The target is a bacterial KTSC domain-containing protein.

Target sequence: MENYLNLNGNSGVDAYEIGDEFIRVQFTSGAIYLYTYVSAGADNIEHMKILAQDGAGLNAFINTTVQNGYEIREN

Starting minibinder sequence: QSLKERRDKRIAKRKAKRFLKLYIKAKRERLSERMINPHVSFFIRKAREGDVQALKNGLSNFRDFVEAEIRKKRARAAQ

Folding the sequences together gives this model.
């Protein structure tokens, strides 16, 4: 996984992993969620990839737009 | 609640019928099984869990996928 830069300093996201049709997100709680085109929609996944690489806004986007749209919790 | 459970089952059944129609359309258009099968697996799993909102989301995402793939095939065929 790659470290989330957390440029705003208080994000709940710790790390992420980007694949072709998915993003895996590890939260500061230690929870790891897999978000896929199937579970969240391609537009949302692509936007999450941009936010993850930017290092800001990913947790807020998840909480407001994606919410429970993960494929599975992996741990 | 028995009443909520009956309502959720009716909604899930309706969504499953719509999903099946899209699945038949995707197969008729010969869209990739590799790309279709994860949508089917997700839908079945969420139906078993009784997660009606996930079924609505999965149906919407599958519809968008099917429509986009058909559009791509038609554009390529017209070249």
């Amino acid at each position: 996984m790659e470290n989330y830069l957390n440029l705003n300093g208080n994000s709940g996201v710790d790390a992420y992993e980007i694949g072709d049709e998915f993003i895996r997100v590890q939260f500061t709680s230690g929870a790891i969620y897999l978000y896929t085109y199937v579970s969240a929609g391609a537009d949302n996944i692509e936007h999450m990839k941009i936010l993850a690489q930017d290092g800001a806004g990913l947790n807020a986007f998840i909480n407001t737009t994606v919410q429970n749209g993960y494929e599975i919790r992996e741990n | 609640q028995s009443l909520k459970e009956r309502r959720d089952k009716r909604i899930a059944k309706r969504k499953a019928k719509r999903f099946l129609k899209l699945y038949i359309k995707a197969k008729r258009e010969r869209l990739s099984e590799r790309m279709i099968n994860p949508h089917v697996s997700f839908f079945i799993r969420k139906a078993r869990e009784g997660d009606v909102q996930a079924l609505k989301n999965g149906l919407s995402n599958f519809r968008d996928f099917v429509e986009a793939e058909i559009r791509k095939k038609r554009a390529r065929a017209a070249q």

All structures and binding effects described here, however plausible, are predictions rather than measurements.

The first design changes the binder by D8→E, R30→K and H39→F, and is expected to reduce affinity. In the starting binder, H39 on helix 2 rests against target V38, while D8 on helix 1 and loop residue R30 make no lasting contact. The variant cannot be placed reliably on the target, so its contacts do not show which change is responsible. The starting sequence remains the working design.

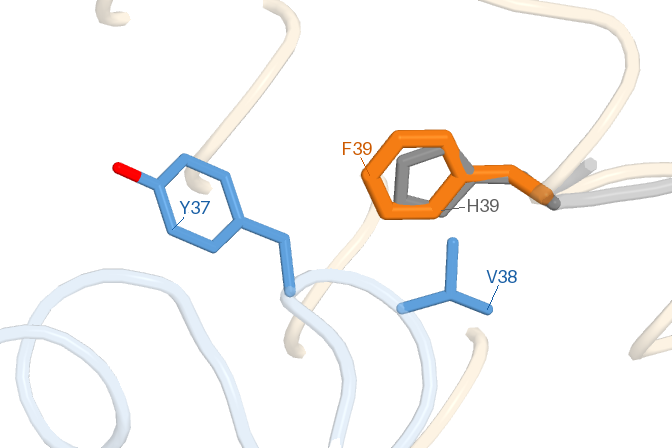
H39→F beside target Y37 and V38, with the old side chain in gray, the new one in orange and target residues in blue. Dashes in these pictures mark polar contacts in a single prediction; the description keeps to bonds found in a majority of the models.

Combining P38→R, H39→F and D64→N is predicted to boost binding. On helix 2, P38 only grazes target V38, whereas R38 lies against it and forms a salt bridge with target E71. F39 keeps the histidine's contact with target V38, and position 64 on helix 3 stays unengaged. Binder R34 gains a salt bridge with target E21 and binder M35 settles against that glutamate, although binder R45 loses its hydrogen bond to the target E71 backbone. Arginine plausibly suits a hydrophobic spot bordered by acid, but its effect is not isolated. All three changes enter the working design.

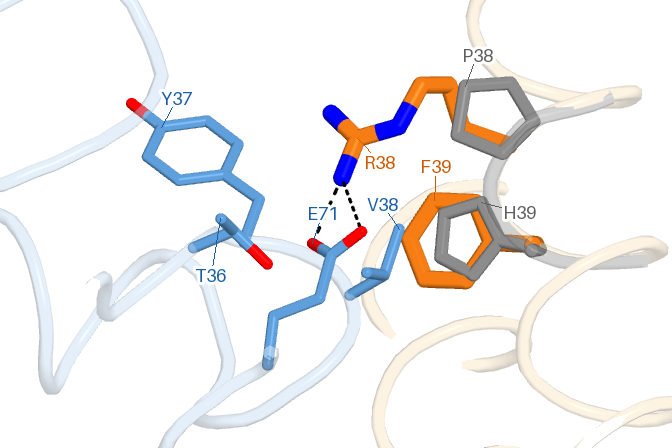
P38→R and H39→F with target T36, Y37, V38 and E71.

With R34→I and F42→G, computed binding goes down sharply, and no dependable binding position emerges. Isoleucine cannot keep the salt bridge to target E21, and glycine removes the ring that covers target V38 and S39. Either loss could matter, as could glycine's tendency to destabilize a helix.

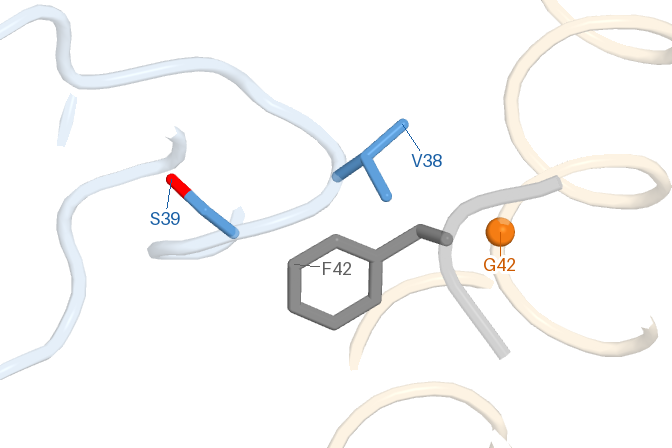
F42→G next to target V38 and S39.

The design carrying R38→P and F42→L is expected to be a weaker binder. Restoring proline gives up the salt bridge to target E71 and most of that position's contact with target V38, although L42 touches target V38, S39 and E71. The binder shifts: its R45 and K46 gain hydrogen bonds to the target backbone around Y70 and E71, while its R34 and M35 leave target E21 and its N61 leaves target G41. The new bonds apparently do not compensate.

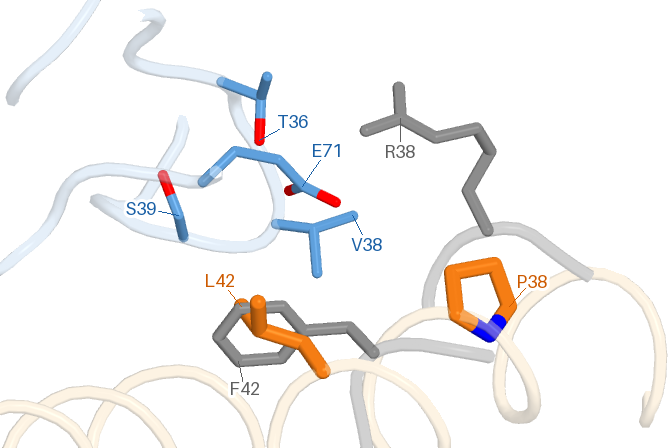
F42→L and R38→P with target T36, V38, S39 and E71.

For R38→F, F42→M and R45→N together, the predicted effect is strongly negative. In the working design, R38 pairs with target E71, R45 brushes it, and F42 sits against target V38 and S39. The variant's placement is uncertain, but removing both positive charges near that glutamate is a plausible cost, as is losing the ring at binder position 42.

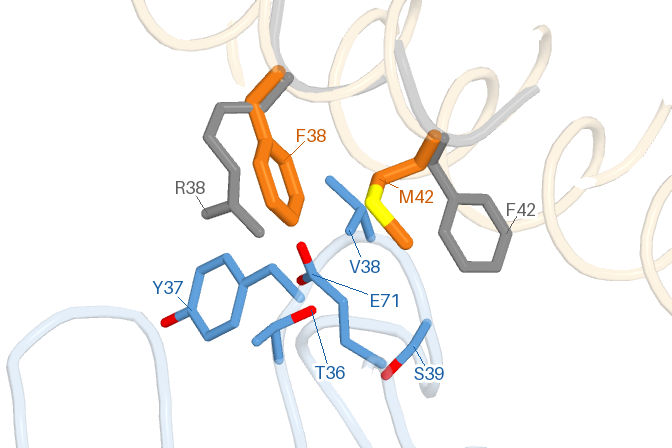
R38→F and F42→M laid onto the working design's pose, with target T36, Y37, V38, S39 and E71.

Introducing R38→Y, F39→L and N61→Y is expected to reduce affinity greatly. Tyrosine lacks the charge that pairs R38 with target E71, and leucine replaces an aromatic contact with target V38. On helix 3, N61 hydrogen-bonds to the target V38 backbone and fits against target G41, a close approach that a bulky ring may not allow. No reliable complex is available to separate these possibilities.

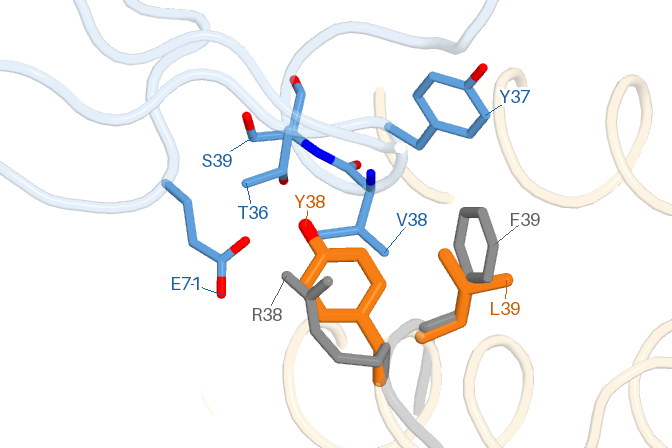
R38→Y and F39→L superimposed on the working design's pose, near target T36, Y37, V38, S39 and E71.

The changes R38→E, R45→V and N61→M are predicted to diminish binding severely, leaving the binder without a well-defined position. Binder E38 would put a negative charge where arginine pairs with target E71, so repulsion is a likely contributor. Valine removes another nearby positive charge, and methionine cannot reproduce the amide hydrogen bond from N61 to the target backbone.

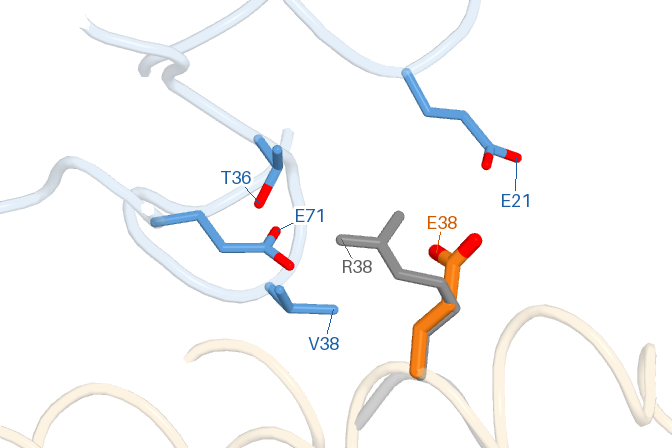
R38→E laid onto the working design's pose, with target E21, T36, V38 and E71.

Computed binding goes down with F39→A and F42→Y. The small A39 scarcely reaches target V38, while Y42 retains the contacts with target V38 and S39 and adds target E71. Binder N61 and F65 gain packing against target V38 and Y37, respectively, but the unchanged binder R38 loses both its packing and its salt bridge. The cost may therefore include a disturbed neighbor as well as thinner hydrophobic cover.

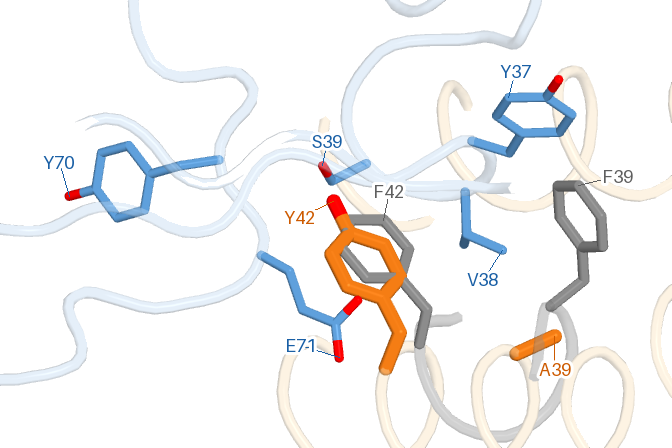
F42→Y and F39→A among target Y37, V38, S39, Y70 and E71.

Pairing R38→K with N64→D has a negative predicted effect. Although lysine keeps the positive charge, it forms no salt bridge with target E71 and only skims target V38. Position 64 makes no stable contact as either residue. This suggests that arginine's reach and broad guanidinium group matter beyond charge alone, though D64 may also contribute.

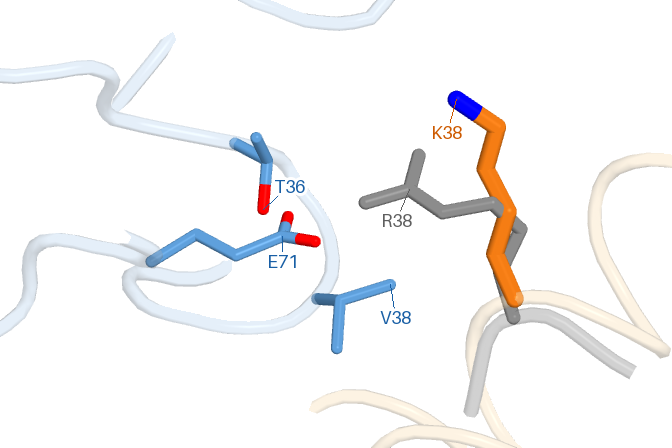
R38→K beside target T36, V38 and E71.

A design with F39→Q and F42→V is expected to be a much weaker binder. Both phenylalanines lie against target V38 in the working design, and a polar glutamine and a short valine probably cover it poorly. The variant has no trustworthy docked arrangement in which to check this.

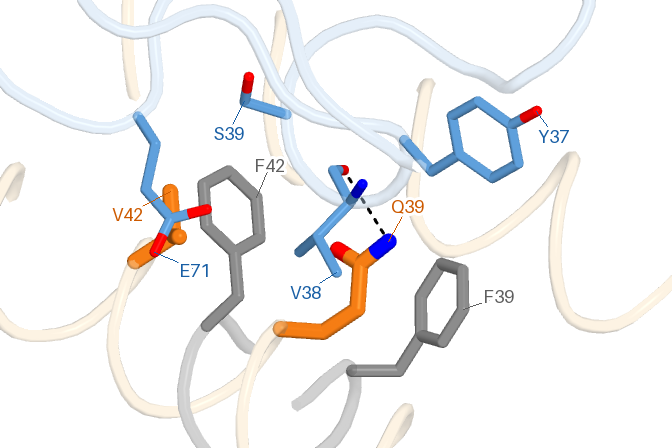
F42→V and F39→Q with target Y37, V38, S39 and E71.

The single change R48→E leaves computed binding essentially unchanged. This helix 2 position has no persistent target contact before or after, which may explain why it tolerates a charge reversal. The change is not retained.

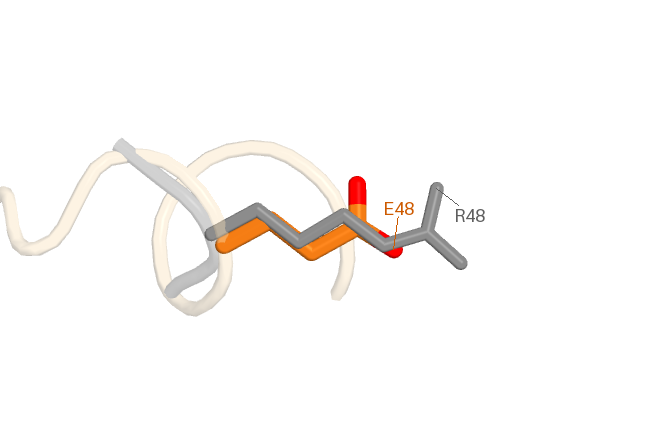
R48→E, with no target residue close enough to be drawn.

Together, M35→R, F39→L and F42→Y are expected to reduce affinity substantially. In the working design, M35 lies against target E21 and Y37, and both phenylalanines meet target V38. Arginine could in principle pair with target E21, but no convincing complex forms in the model. Reshaping so much of the nonpolar face of helix 2 may spoil its fit.

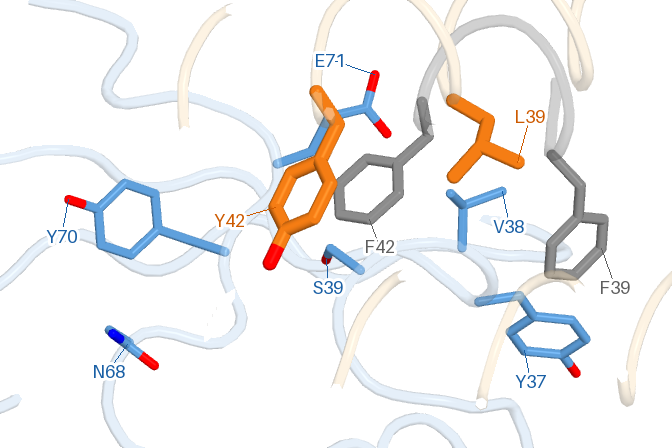
F42→Y and F39→L near target Y37, V38, S39, N68, Y70 and E71.

On its own, A68→R is expected to enhance affinity. Where the helix 3 alanine makes no sustained contact, arginine extends over target A42 and E46 and forms a salt bridge with target D43. Binder N64, previously idle, now hydrogen-bonds to target D43 and to the backbone of target A42 and D43, while binder F42 loses contact with target S39. A long, positive side chain appears to suit this acidic stretch of target helix, and R68 joins the working design.

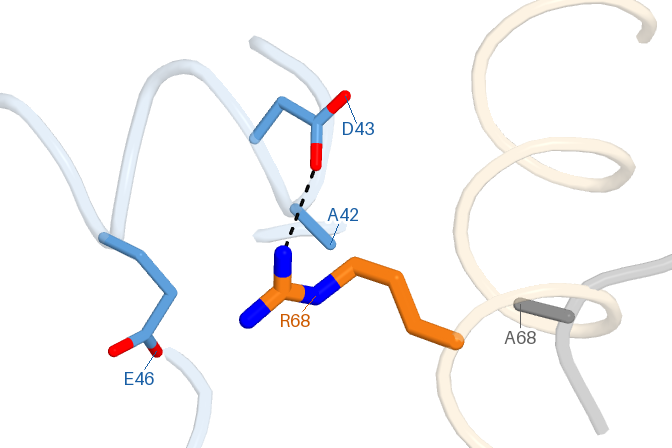
A68→R with target A42, D43 and E46.

Computed binding goes down steeply with R34→M, F39→L and F65→M. Methionine cannot replace the salt bridge from R34 to target E21. In the current working design, F39 contacts target Y37 and V38, and F65 on helix 3 also meets target Y37. The variant's position is unresolved, so the lost charge and the lost rings all remain possible causes.

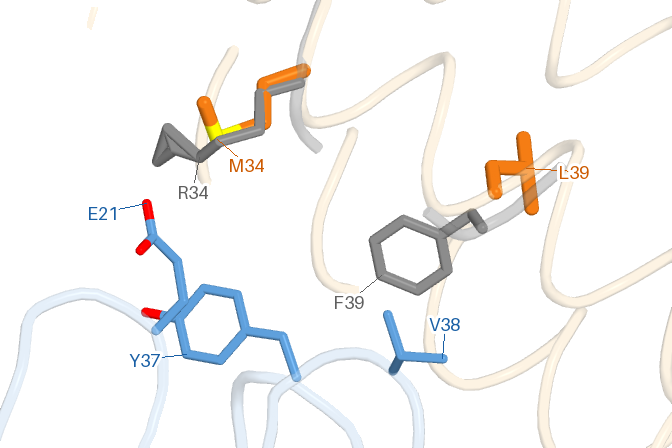
F39→L and R34→M overlaid on the working design's pose, with target E21, Y37 and V38.

The predicted effect of R38→L with R68→S is large and negative. These changes remove the arginines that pair with target E71 and D43, and the binder no longer settles in a clear position. Leucine could still offer a nonpolar surface to target V38, but that seems insufficient when both salt bridges are gone.

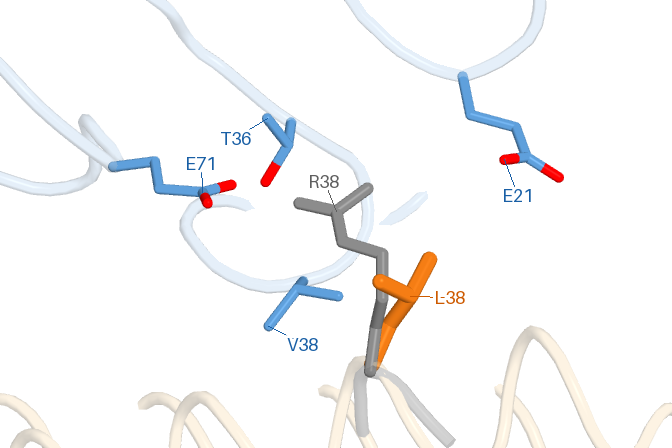
R38→L near target E21, T36, V38 and E71.

The design with F42→W and A47→Y, both on helix 2, is expected to be a stronger binder. W42 rests on target V38 as the phenylalanine does, and position 47 has no regular target contact as either residue. The larger indole may cover the valine more fully, but the contacts do not explain the gain or assign it to one change. Both are kept.

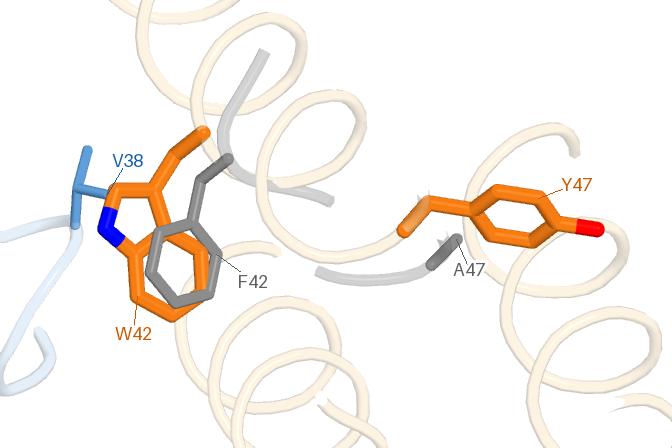
F42→W and A47→Y with target V38.

This working design is the best overall and is expected to be a far stronger binder than the start. It carries P38→R, H39→F, F42→W, A47→Y, D64→N and A68→R, and its interface is modelled with confidence.

Final sequence: QSLKERRDKRIAKRKAKRFLKLYIKAKRERLSERMINRFVSWFIRKYREGDVQALKNGLSNFRNFVEREIRKKRARAAQ

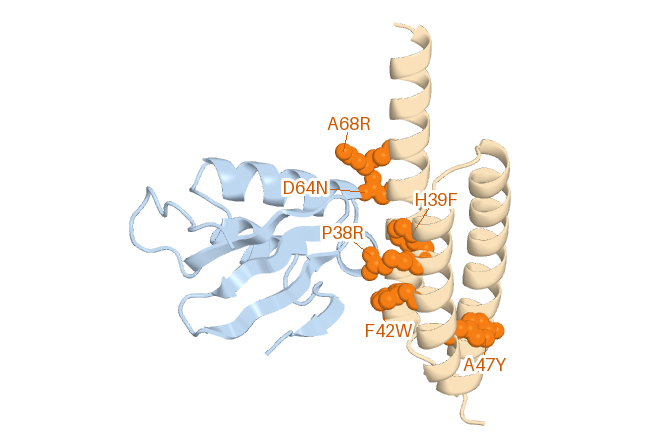
The whole final complex, with the target in pale blue, the binder in pale orange and side chains that differ from the start as orange spheres.

The predictions favor a binder that covers target Y37 and V38 with large nonpolar side chains and meets the surrounding acids with arginines. Binder M35, F39, W42 and F65 supply the cover, while binder R34, R38 and R68 pair with target E21, E71 and D43, respectively. Compact amides at binder positions 61 and 64 add hydrogen bonds to the target backbone at V38, A42 and D43. Of these residues, only R68 has its benefit shown in isolation.

The predictions disfavor designs that put small or nonaromatic residues at binder positions 39 and 42, replace binder N61 with a larger side chain, or remove the salt-bridging arginines. At binder position 38, they favor keeping arginine itself, since even the design with lysine loses the link to target E71.